# Side-chain replacements in a minibinder against a clostridial DGC domain-containing protein

The target was a DGC domain-containing protein from Clostridia, possibly a single domain of the full protein. Its binding site combined a largely hydrophobic helical surface with loops bearing a phenylalanine and several lysines.

Target sequence: MKIGILPCQGACNVGVMTNKVALNLVDNETVNMVCPLGLPLGIKNIIDMANVNEKHIALNGCPVKCASKALESAGITEYKEITLTSDFDIPKNKNFKDETNIDNVEAKVKDVIDEFLSEQKG

Starting design, a helical minibinder of 86 residues: SGELMRAADNYLDAVDRVVKDLDKFDDFMTAHSNFMGAFEDAAENSDNMDPQVVDAFADRAEDVSELAMEKFFAKAEEAKAEKLHN

Predicted structure:
Amino acid sequence: MKIGILPCQGACNVGVMTNKVALNLVDNETVNMVCPLGLPLGIKNIIDMANVNEKHIALNGCPVKCASKALESAGITEYKEITLTSDFDIPKNKNFKDETNIDNVEAKVKDVIDEFLSEQKG
Amino acid sequence: SGELMRAADNYLDAVDRVVKDLDKFDDFMTAHSNFMGAFEDAAENSDNMDPQVVDAFADRAEDVSELAMEKFFAKAEEAKAEKLHN
């Protein structure tokens, strides 16, 4: 099973945290980074790479939900949606070093990955 | 400090070009990489920088990032509307 993870590209604390969590969990075998910028532009090879994955996780920073919207723009409507501001009550701010609750975010994403893998094998 | 703001402005310029011409996607990804590098540099060096410079860059970076995504999703909506009527 291959799982695509899409971080938020916002220039804020929650955007930085989504990217850090995604990078910590990507192994380039099971968990793969999917670019949220090329999807809404309709870039063919980015869409093709996204569709290699059987499951997707949209790791949004804020209620704009750019990672979810990127998947939707490419016709990918079945994905696990996580939004840091609402799901973890993390206030959006401009402190690029503010990693409040990042360990809980990473633990939740790991739980989703484990659930997907258990569905495949079970 | 001027280099940080220039990276943000260059990124927005690259966004405007790629939405008009998708062949510019590689140029856009280069500008995006430079912008993310400036963002990471500001984050790592913020304790050694003038707080007003850091705040100005953070404000600009947030504005540019929001504008970029708005432009990209507007482009996606236009493409969907055209394909549905073909």
């Amino acid at each position: 099973m291959k799982i695509g993870i899409l971080p938020c590209q916002g220039a804020c604390n929650v955007g930085v945290m989504t990217n850090k969590v995604a990078l910590n969990l990507v192994d380039n075998e099971t968990v793969n980074m999917v670019c949220p910028l090329g999807l809404p532009l309709g870039i063919k090879n980015i869409i093709d790479m996204a569709n290699v994955n059987e499951k997707h996780i949209a790791l949004n920073g804020c209620p704009v939900k750019c990672a979810s919207k990127a998947l939707e723009s490419a016709g990918i409507t079945e994905y696990k949606e996580i939004t840091l501001t609402s799901d973890f009550d993390i206030p959006k701010n401009k402190n690029f070093k503010d990693e409040t609750n990042i360990d809980n975010v990473e633990a939740k994403v790991k739980d989703v990955i484990d659930e997907f893998l258990s569905e495949q094998k079970g | 400090s001027g280099e940080l703001m220039r990276a943000a402005d260059n990124y927005l310029d690259a966004v405007d070009r790629v939405v008009k011409d998708l062949d510019k996607f590689d140029d856009f990804m280069t500008a995006h990489s430079n912008f993310m590098g400036a963002f990471e540099d500001a984050a790592e060096n913020s304790d050694n920088m003038d707080p007003q410079v850091v705040d100005a860059f953070a404000d600009r970076a947030e504005d540019v990032s929001e504008l970029a995504m708005e432009k990209f999703f507007a482009k996606a909506e236009e493409a969907k509307a055209e394909k549905l009527h073909n």

All structures and binding outcomes described here were computational predictions rather than measurements. Each step applied one or two replacements to the incumbent, the best design so far, and was judged against it.

## Step 1: Ala42Tyr + Met69Ile

Ala42Tyr + Met69Ile was predicted to impair binding. In the starting design, Ala42 on helix 2 grazed target Phe96, and Met69 on helix 3 rested against target Cys66. The variant could not be placed reliably on the target. Tyrosine may have crowded Phe96, or isoleucine may have lacked methionine's reach, but the two effects were not separated.

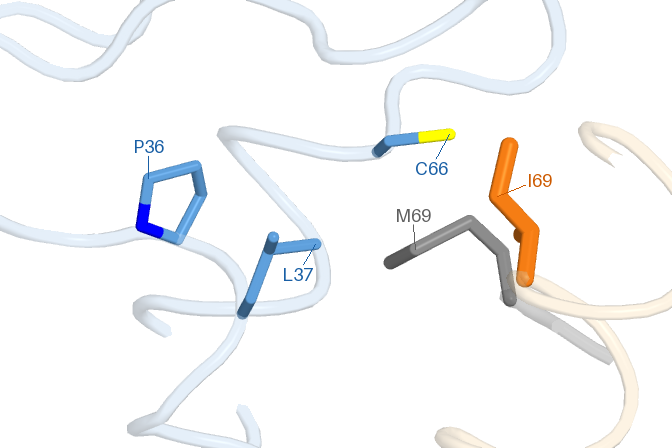
Met69Ile with target Pro36, Leu37 and Cys66, showing the old side chain in gray, the new one in orange and target residues in blue. In every panel, a dashed line is a polar contact in that particular model; the discussion ignores those that don't recur across predictions.

## Step 2: His32Leu + Ala61Ile

His32Leu + Ala61Ile was far inferior by the score. His32 on binder helix 2 had leaned on target Leu37, while Ala61 on helix 3 had only brushed target Ala11. No dependable arrangement emerged for the variant. Losing the polar imidazole and adding bulk beside a target loop were both plausible causes.

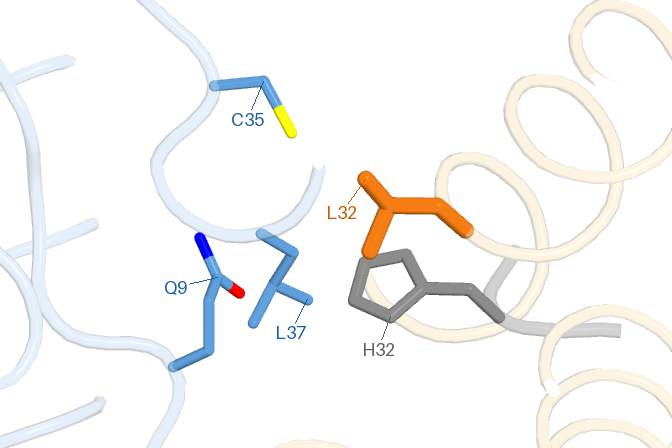
His32Leu with target Gln9, Cys35 and Leu37.

## Step 3: Glu62Asn

Glu62Asn left predicted binding essentially unchanged and was not kept. The glutamate on binder helix 3 had formed salt bridges with target Lys92 and Lys94, whereas the shorter, neutral asparagine simply lay against Lys94. These bridges apparently added little, as is common when water competes for charged groups.

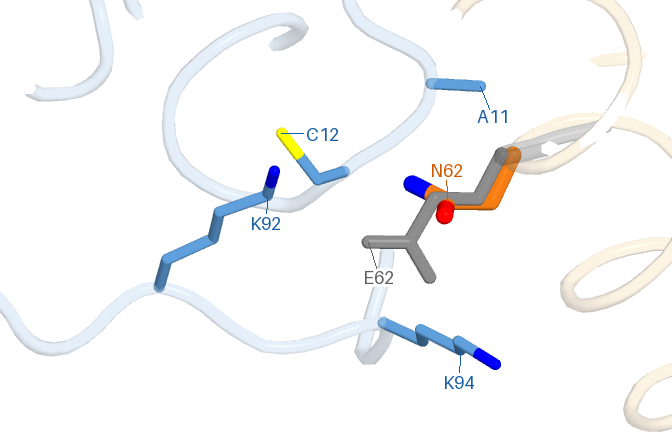
Glu62Asn with target Ala11, Cys12, Lys92 and Lys94.

## Step 4: Phe28Ile + Lys80Arg

Together, Phe28Ile + Lys80Arg were predicted to diminish binding. Phe28 on binder helix 2 had contacted target Leu37, and Lys80 on helix 3 had just reached target Glu72 and Ser73. The new contacts were too uncertain to read. Arginine preserved the charge while isoleucine changed the shape of a packing residue, making position 28 the likelier, though unproven, cause.

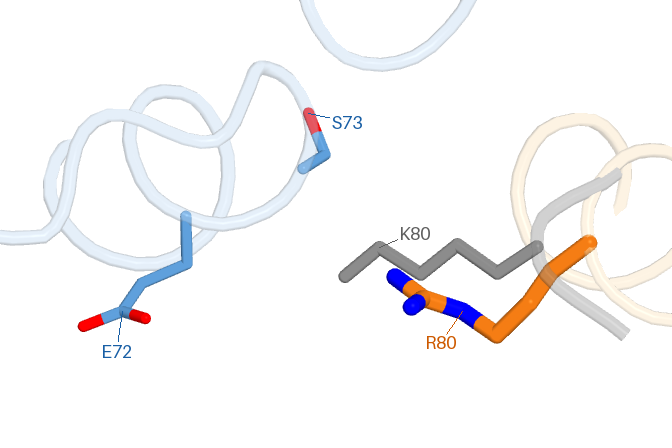
Lys80Arg with target Glu72 and Ser73.

## Step 5: His32Phe

By the score, His32Phe was inferior to the incumbent. The binder's histidine had sat against target Leu37, and with phenylalanine the complex had no well-defined arrangement. Since a hydrophobic ring ought to suit a leucine neighbour, the result suggested that histidine's polarity or smaller size mattered, a reading also consistent with step 2.

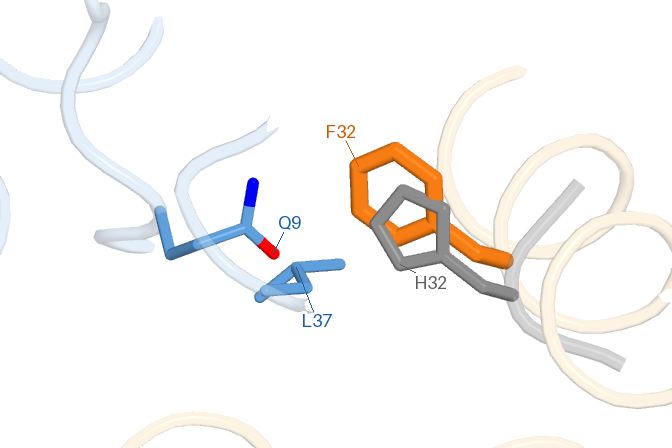
His32Phe with target Gln9 and Leu37.

## Step 6: Phe25Val + Ala58Arg

Phe25Val + Ala58Arg was predicted to impair binding severely. Phe25 on binder helix 2 had covered target Gly38, Leu41, Ile43 and Ile46, and Ala58 on helix 3 had met target Lys94 and Phe96. The variant's placement was unreliable. Valine may have underfilled the hydrophobic patch, and arginine may have repelled Lys94, but neither was tested alone.

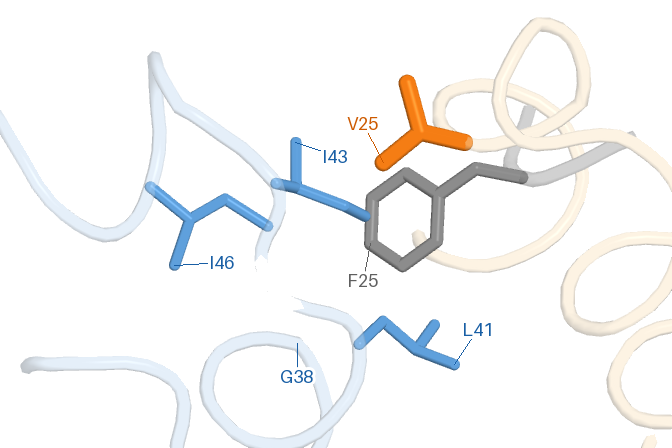
Phe25Val with target Gly38, Leu41, Ile43 and Ile46.

## Step 7: Phe57Tyr + Phe72Tyr

The Phe57Tyr + Phe72Tyr variant was inferior by the score, leaving the starting design as incumbent. On binder helix 3, Phe57 had touched target Phe96, and Phe72 had nestled against target Leu37, Pro40 and Leu41. No trustworthy model of the new complex resulted. Each tyrosine added a hydroxyl, and either might have been costly to bury among nonpolar groups.

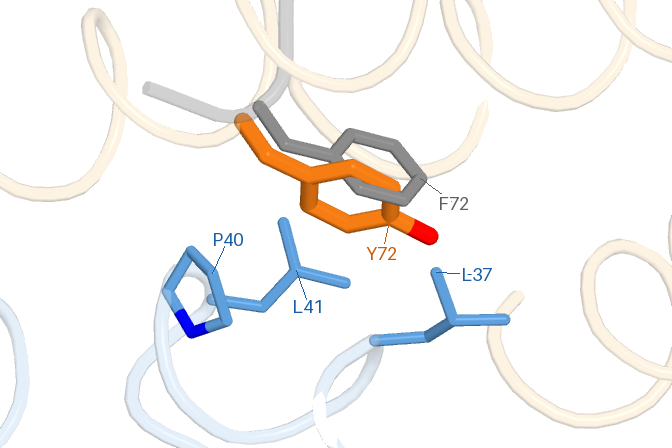
Phe72Tyr with target Leu37, Pro40 and Leu41.

## Step 8: Phe72Ile

Phe72Ile was predicted to boost binding, and the variant became the incumbent. In this model, isoleucine kept the ring's contacts with target Pro40 and Leu41 but not Leu37, while binder Phe28 gained a contact with Leu41. A smaller, still nonpolar side chain probably let its neighbours settle better against the target helix.

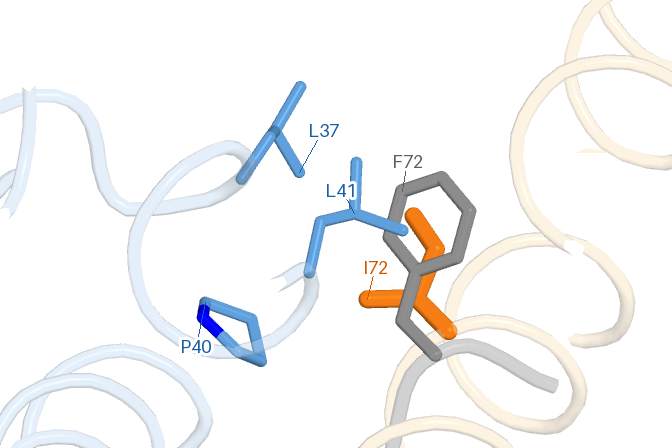
Phe72Ile with target Leu37, Pro40 and Leu41.

## Step 9: Lys75Glu

The charge reversal Lys75Glu was predicted to diminish binding sharply. Lys75 on binder helix 3 had only skimmed target Leu41, and glutamate made no consistent target contact. Elsewhere, binder Ala42 lost the contact it had by then made with target Phe96. These small changes did not explain so large an effect.

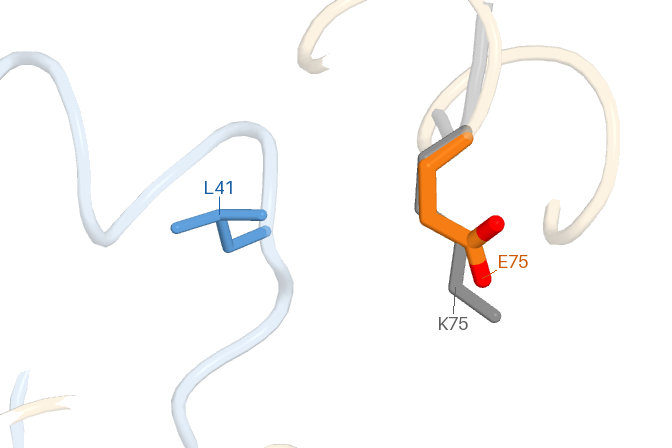
Lys75Glu with target Leu41.

## Step 10: Phe73Glu

With Phe73Glu, the design was far inferior by the score. The ring on binder helix 3 had spanned target Pro40, Cys66, Lys69 and Ala70. Glutamate offered only a salt bridge to target Lys69, and binder Ala42 again lost target Phe96. One ion pair seemed a poor substitute for broad nonpolar packing.

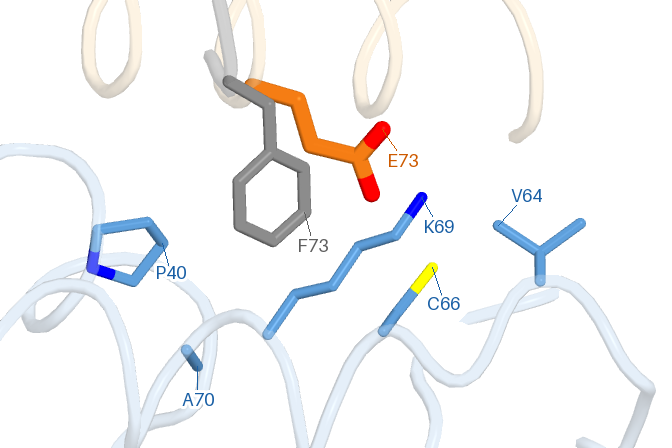
Phe73Glu with target Pro40, Val64, Cys66, Lys69 and Ala70.

## Step 11: Phe25Gln + Phe28Ser

Phe25Gln + Phe28Ser was predicted to impair binding greatly. Binder Phe25 had lain across target Gly38, Leu41, Ile43 and Ile46, with binder Phe28 alongside on target Leu37 and Leu41. The variant found no convincing position. Exchanging both rings for smaller polar groups presumably deprived this hydrophobic surface of a partner, though each replacement's share was unknown.

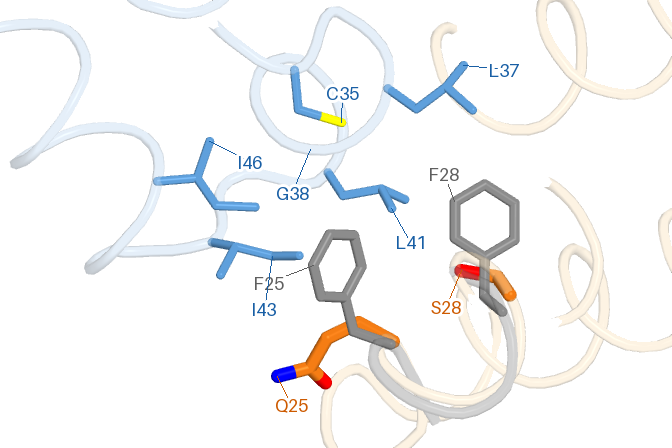
Phe25Gln + Phe28Ser with target Cys35, Leu37, Gly38, Leu41, Ile43 and Ile46.

## Step 12: Phe28Leu + Phe39Val

Phe28Leu + Phe39Val was superior by the score, and both helix 2 replacements joined Phe72Ile in the incumbent. Where Phe28 had engaged target Leu37 and Leu41, leucine only grazed Leu41. Phe39 had contacted target Ala11, Cys12, Val16 and Phe96, and valine retained just Phe96. However, binder Phe35 now met target Ala11, and binder Ser65 met target Gly10. Removing bulk may have let the binder sit closer to that loop, although this step alone could not assign the credit.

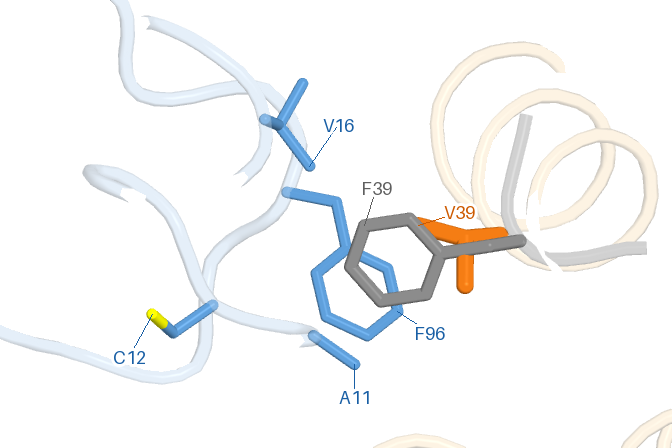
Phe39Val with target Ala11, Cys12, Val16 and Phe96.

## Step 13: Ala58Asp

Ala58Asp was comparable to the incumbent by the score and was not retained. The binder's alanine had touched target Lys94 and Phe96, while aspartate touched only Phe96. No salt bridge to the nearby lysine appeared, which may be why the added charge brought no benefit.

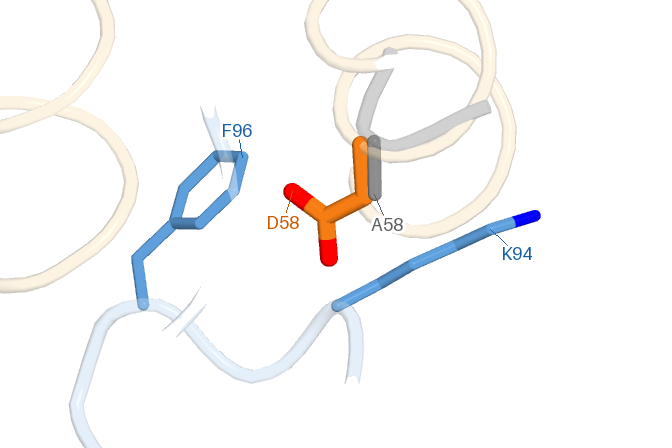
Ala58Asp with target Lys94 and Phe96.

## Step 14: Leu28Val

Leu28Val was predicted to diminish binding. The binder merely traded a faint contact with target Leu41 for a faint one with Leu37, which explained little. Valine branches at the beta carbon and suits helices less well than leucine, so it may have unsettled helix 2. The isoleucine in step 4 shared that branching.

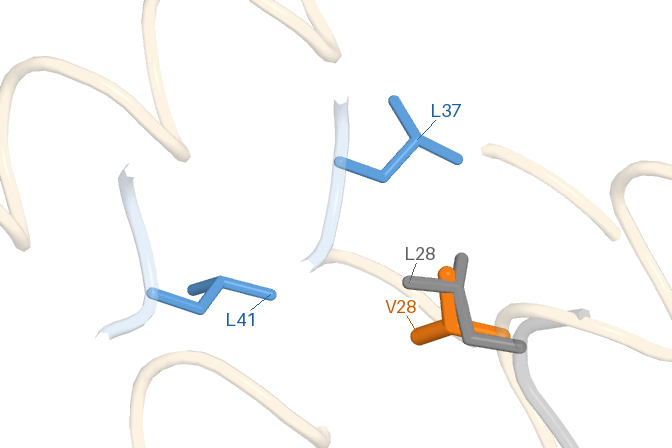
Leu28Val with target Leu37 and Leu41.

## Step 15: Leu28Phe

The reversion Leu28Phe made no appreciable difference to predicted binding, so leucine stayed. The ring restored packing against target Leu37 and Leu41, binder His32 gained a contact with target Gln9, and binder Ser65 hydrogen-bonded to the Gln9 backbone. In exchange, Ser65 left target Gly10, and binder Glu62 and Glu66 lost their salt bridges to target Lys92. Because this variant differed from the step 8 design only by Phe39Val, it pointed to that replacement as the source of the gain in step 12.

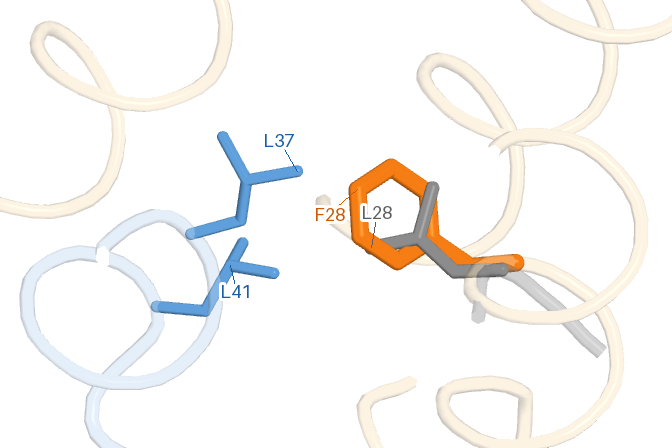
Leu28Phe with target Leu37 and Leu41.

## Step 16: Ile72Glu

By the score, Ile72Glu was far inferior. In the incumbent, Ile72 lay against target Leu37, Pro40 and Leu41, whereas the variant had no reliable binding geometry. Burying a carboxylate on that nonpolar patch would probably strip away its water without supplying a countercharge.

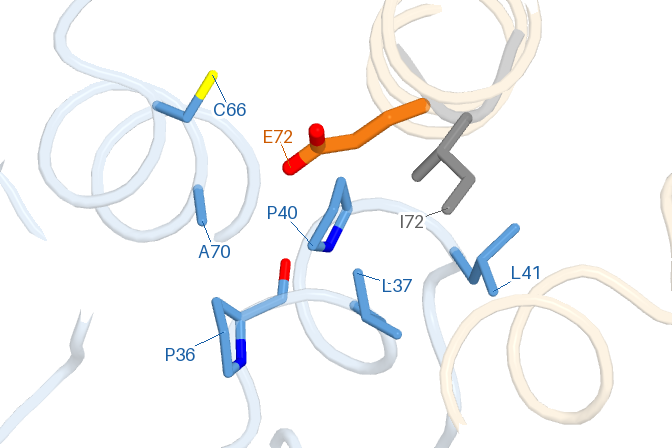
Ile72Glu, overlaid on the earlier design's pose, with target Pro36, Leu37, Pro40, Leu41, Cys66 and Ala70.

## Step 17: Ala42Val

Ala42Val was predicted to improve binding and was carried into the incumbent. Both side chains contacted target Phe96, although binder Ala58 lost its own contact with that ring. Valine's extra carbons may have filled the space more snugly, without the crowding suspected for tyrosine in step 1.

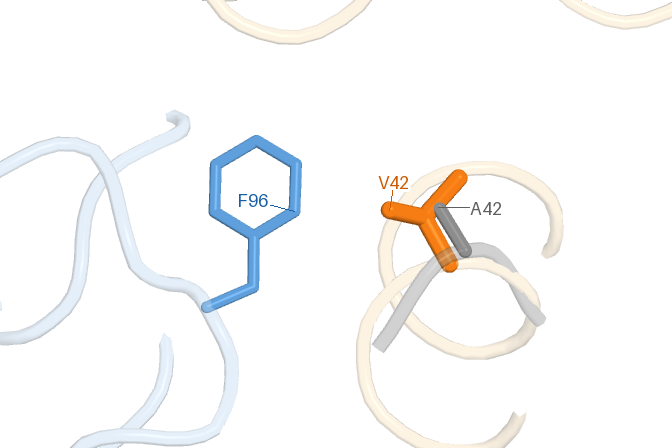
Ala42Val with target Phe96.

## Step 18: Val18Leu

Val18Leu was inferior by the score and was set aside. Both residues reached target Leu41 from binder helix 1. With leucine, binder Lys75 gained a contact with Leu41, but binder Phe25 lost it, and binder Leu22 parted from target Ile43. The longer side chain appeared to displace useful neighbours.

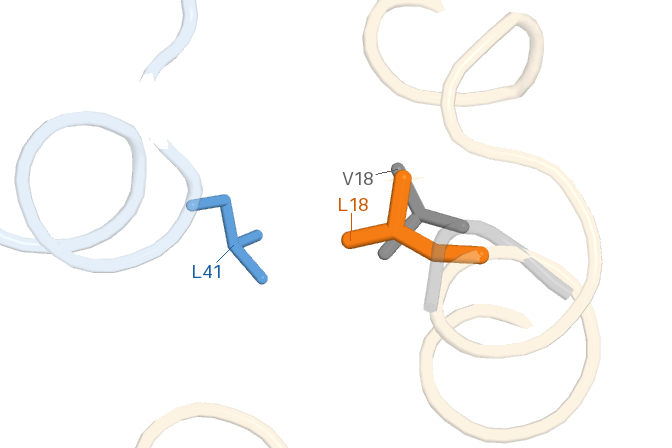
Val18Leu with target Leu41.

## The final design and the target's preferences

The best design came from step 17 and carried Phe28Leu + Phe39Val + Ala42Val + Phe72Ile. It was far superior to the starting design by the score, and its interface was modelled with confidence.

Final sequence: SGELMRAADNYLDAVDRVVKDLDKFDDLMTAHSNFMGAVEDVAENSDNMDPQVVDAFADRAEDVSELAMEKIFAKAEEAKAEKLHN

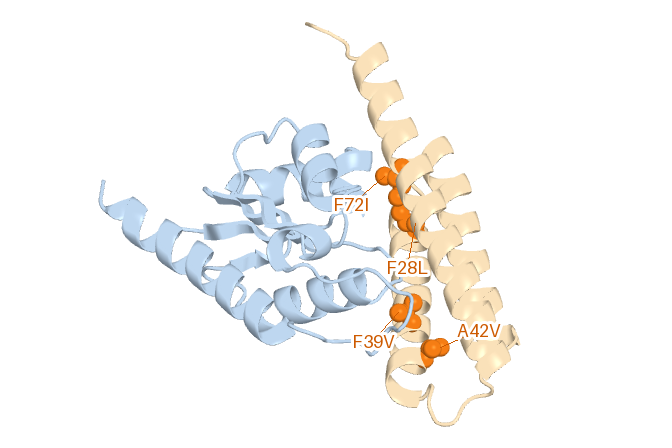
The whole final complex, with the target in pale blue, the binder in pale orange and side chains differing from the start as orange spheres.

The predictions favored nonpolar side chains of well-matched size on two target patches. On the helical surface around target Leu37, Pro40 and Leu41, these were binder Phe73, the more compact Ile72, valine rather than leucine at 18, and probably Phe25, which was only replaced in pairs. Binder position 28 accepted leucine or phenylalanine. Around target Phe96, the preference was for valines at binder positions 39 and 42, alongside binder Phe57.

Among polar binder residues, the predictions favored keeping His32, which hydrogen-bonded to target Gln9 in the final model, and Lys75, whose role remained unexplained. Binder Asp47, Asp59, Glu62 and Glu66 paired with the target's loop lysines, although the only one tested, Glu62, seemed dispensable. The changes to avoid in the binder, by these predictions, were glutamate at 72, 73 or 75, a purely hydrophobic residue at 32, beta branching at 28, and smaller polar residues at 25 and 28 together.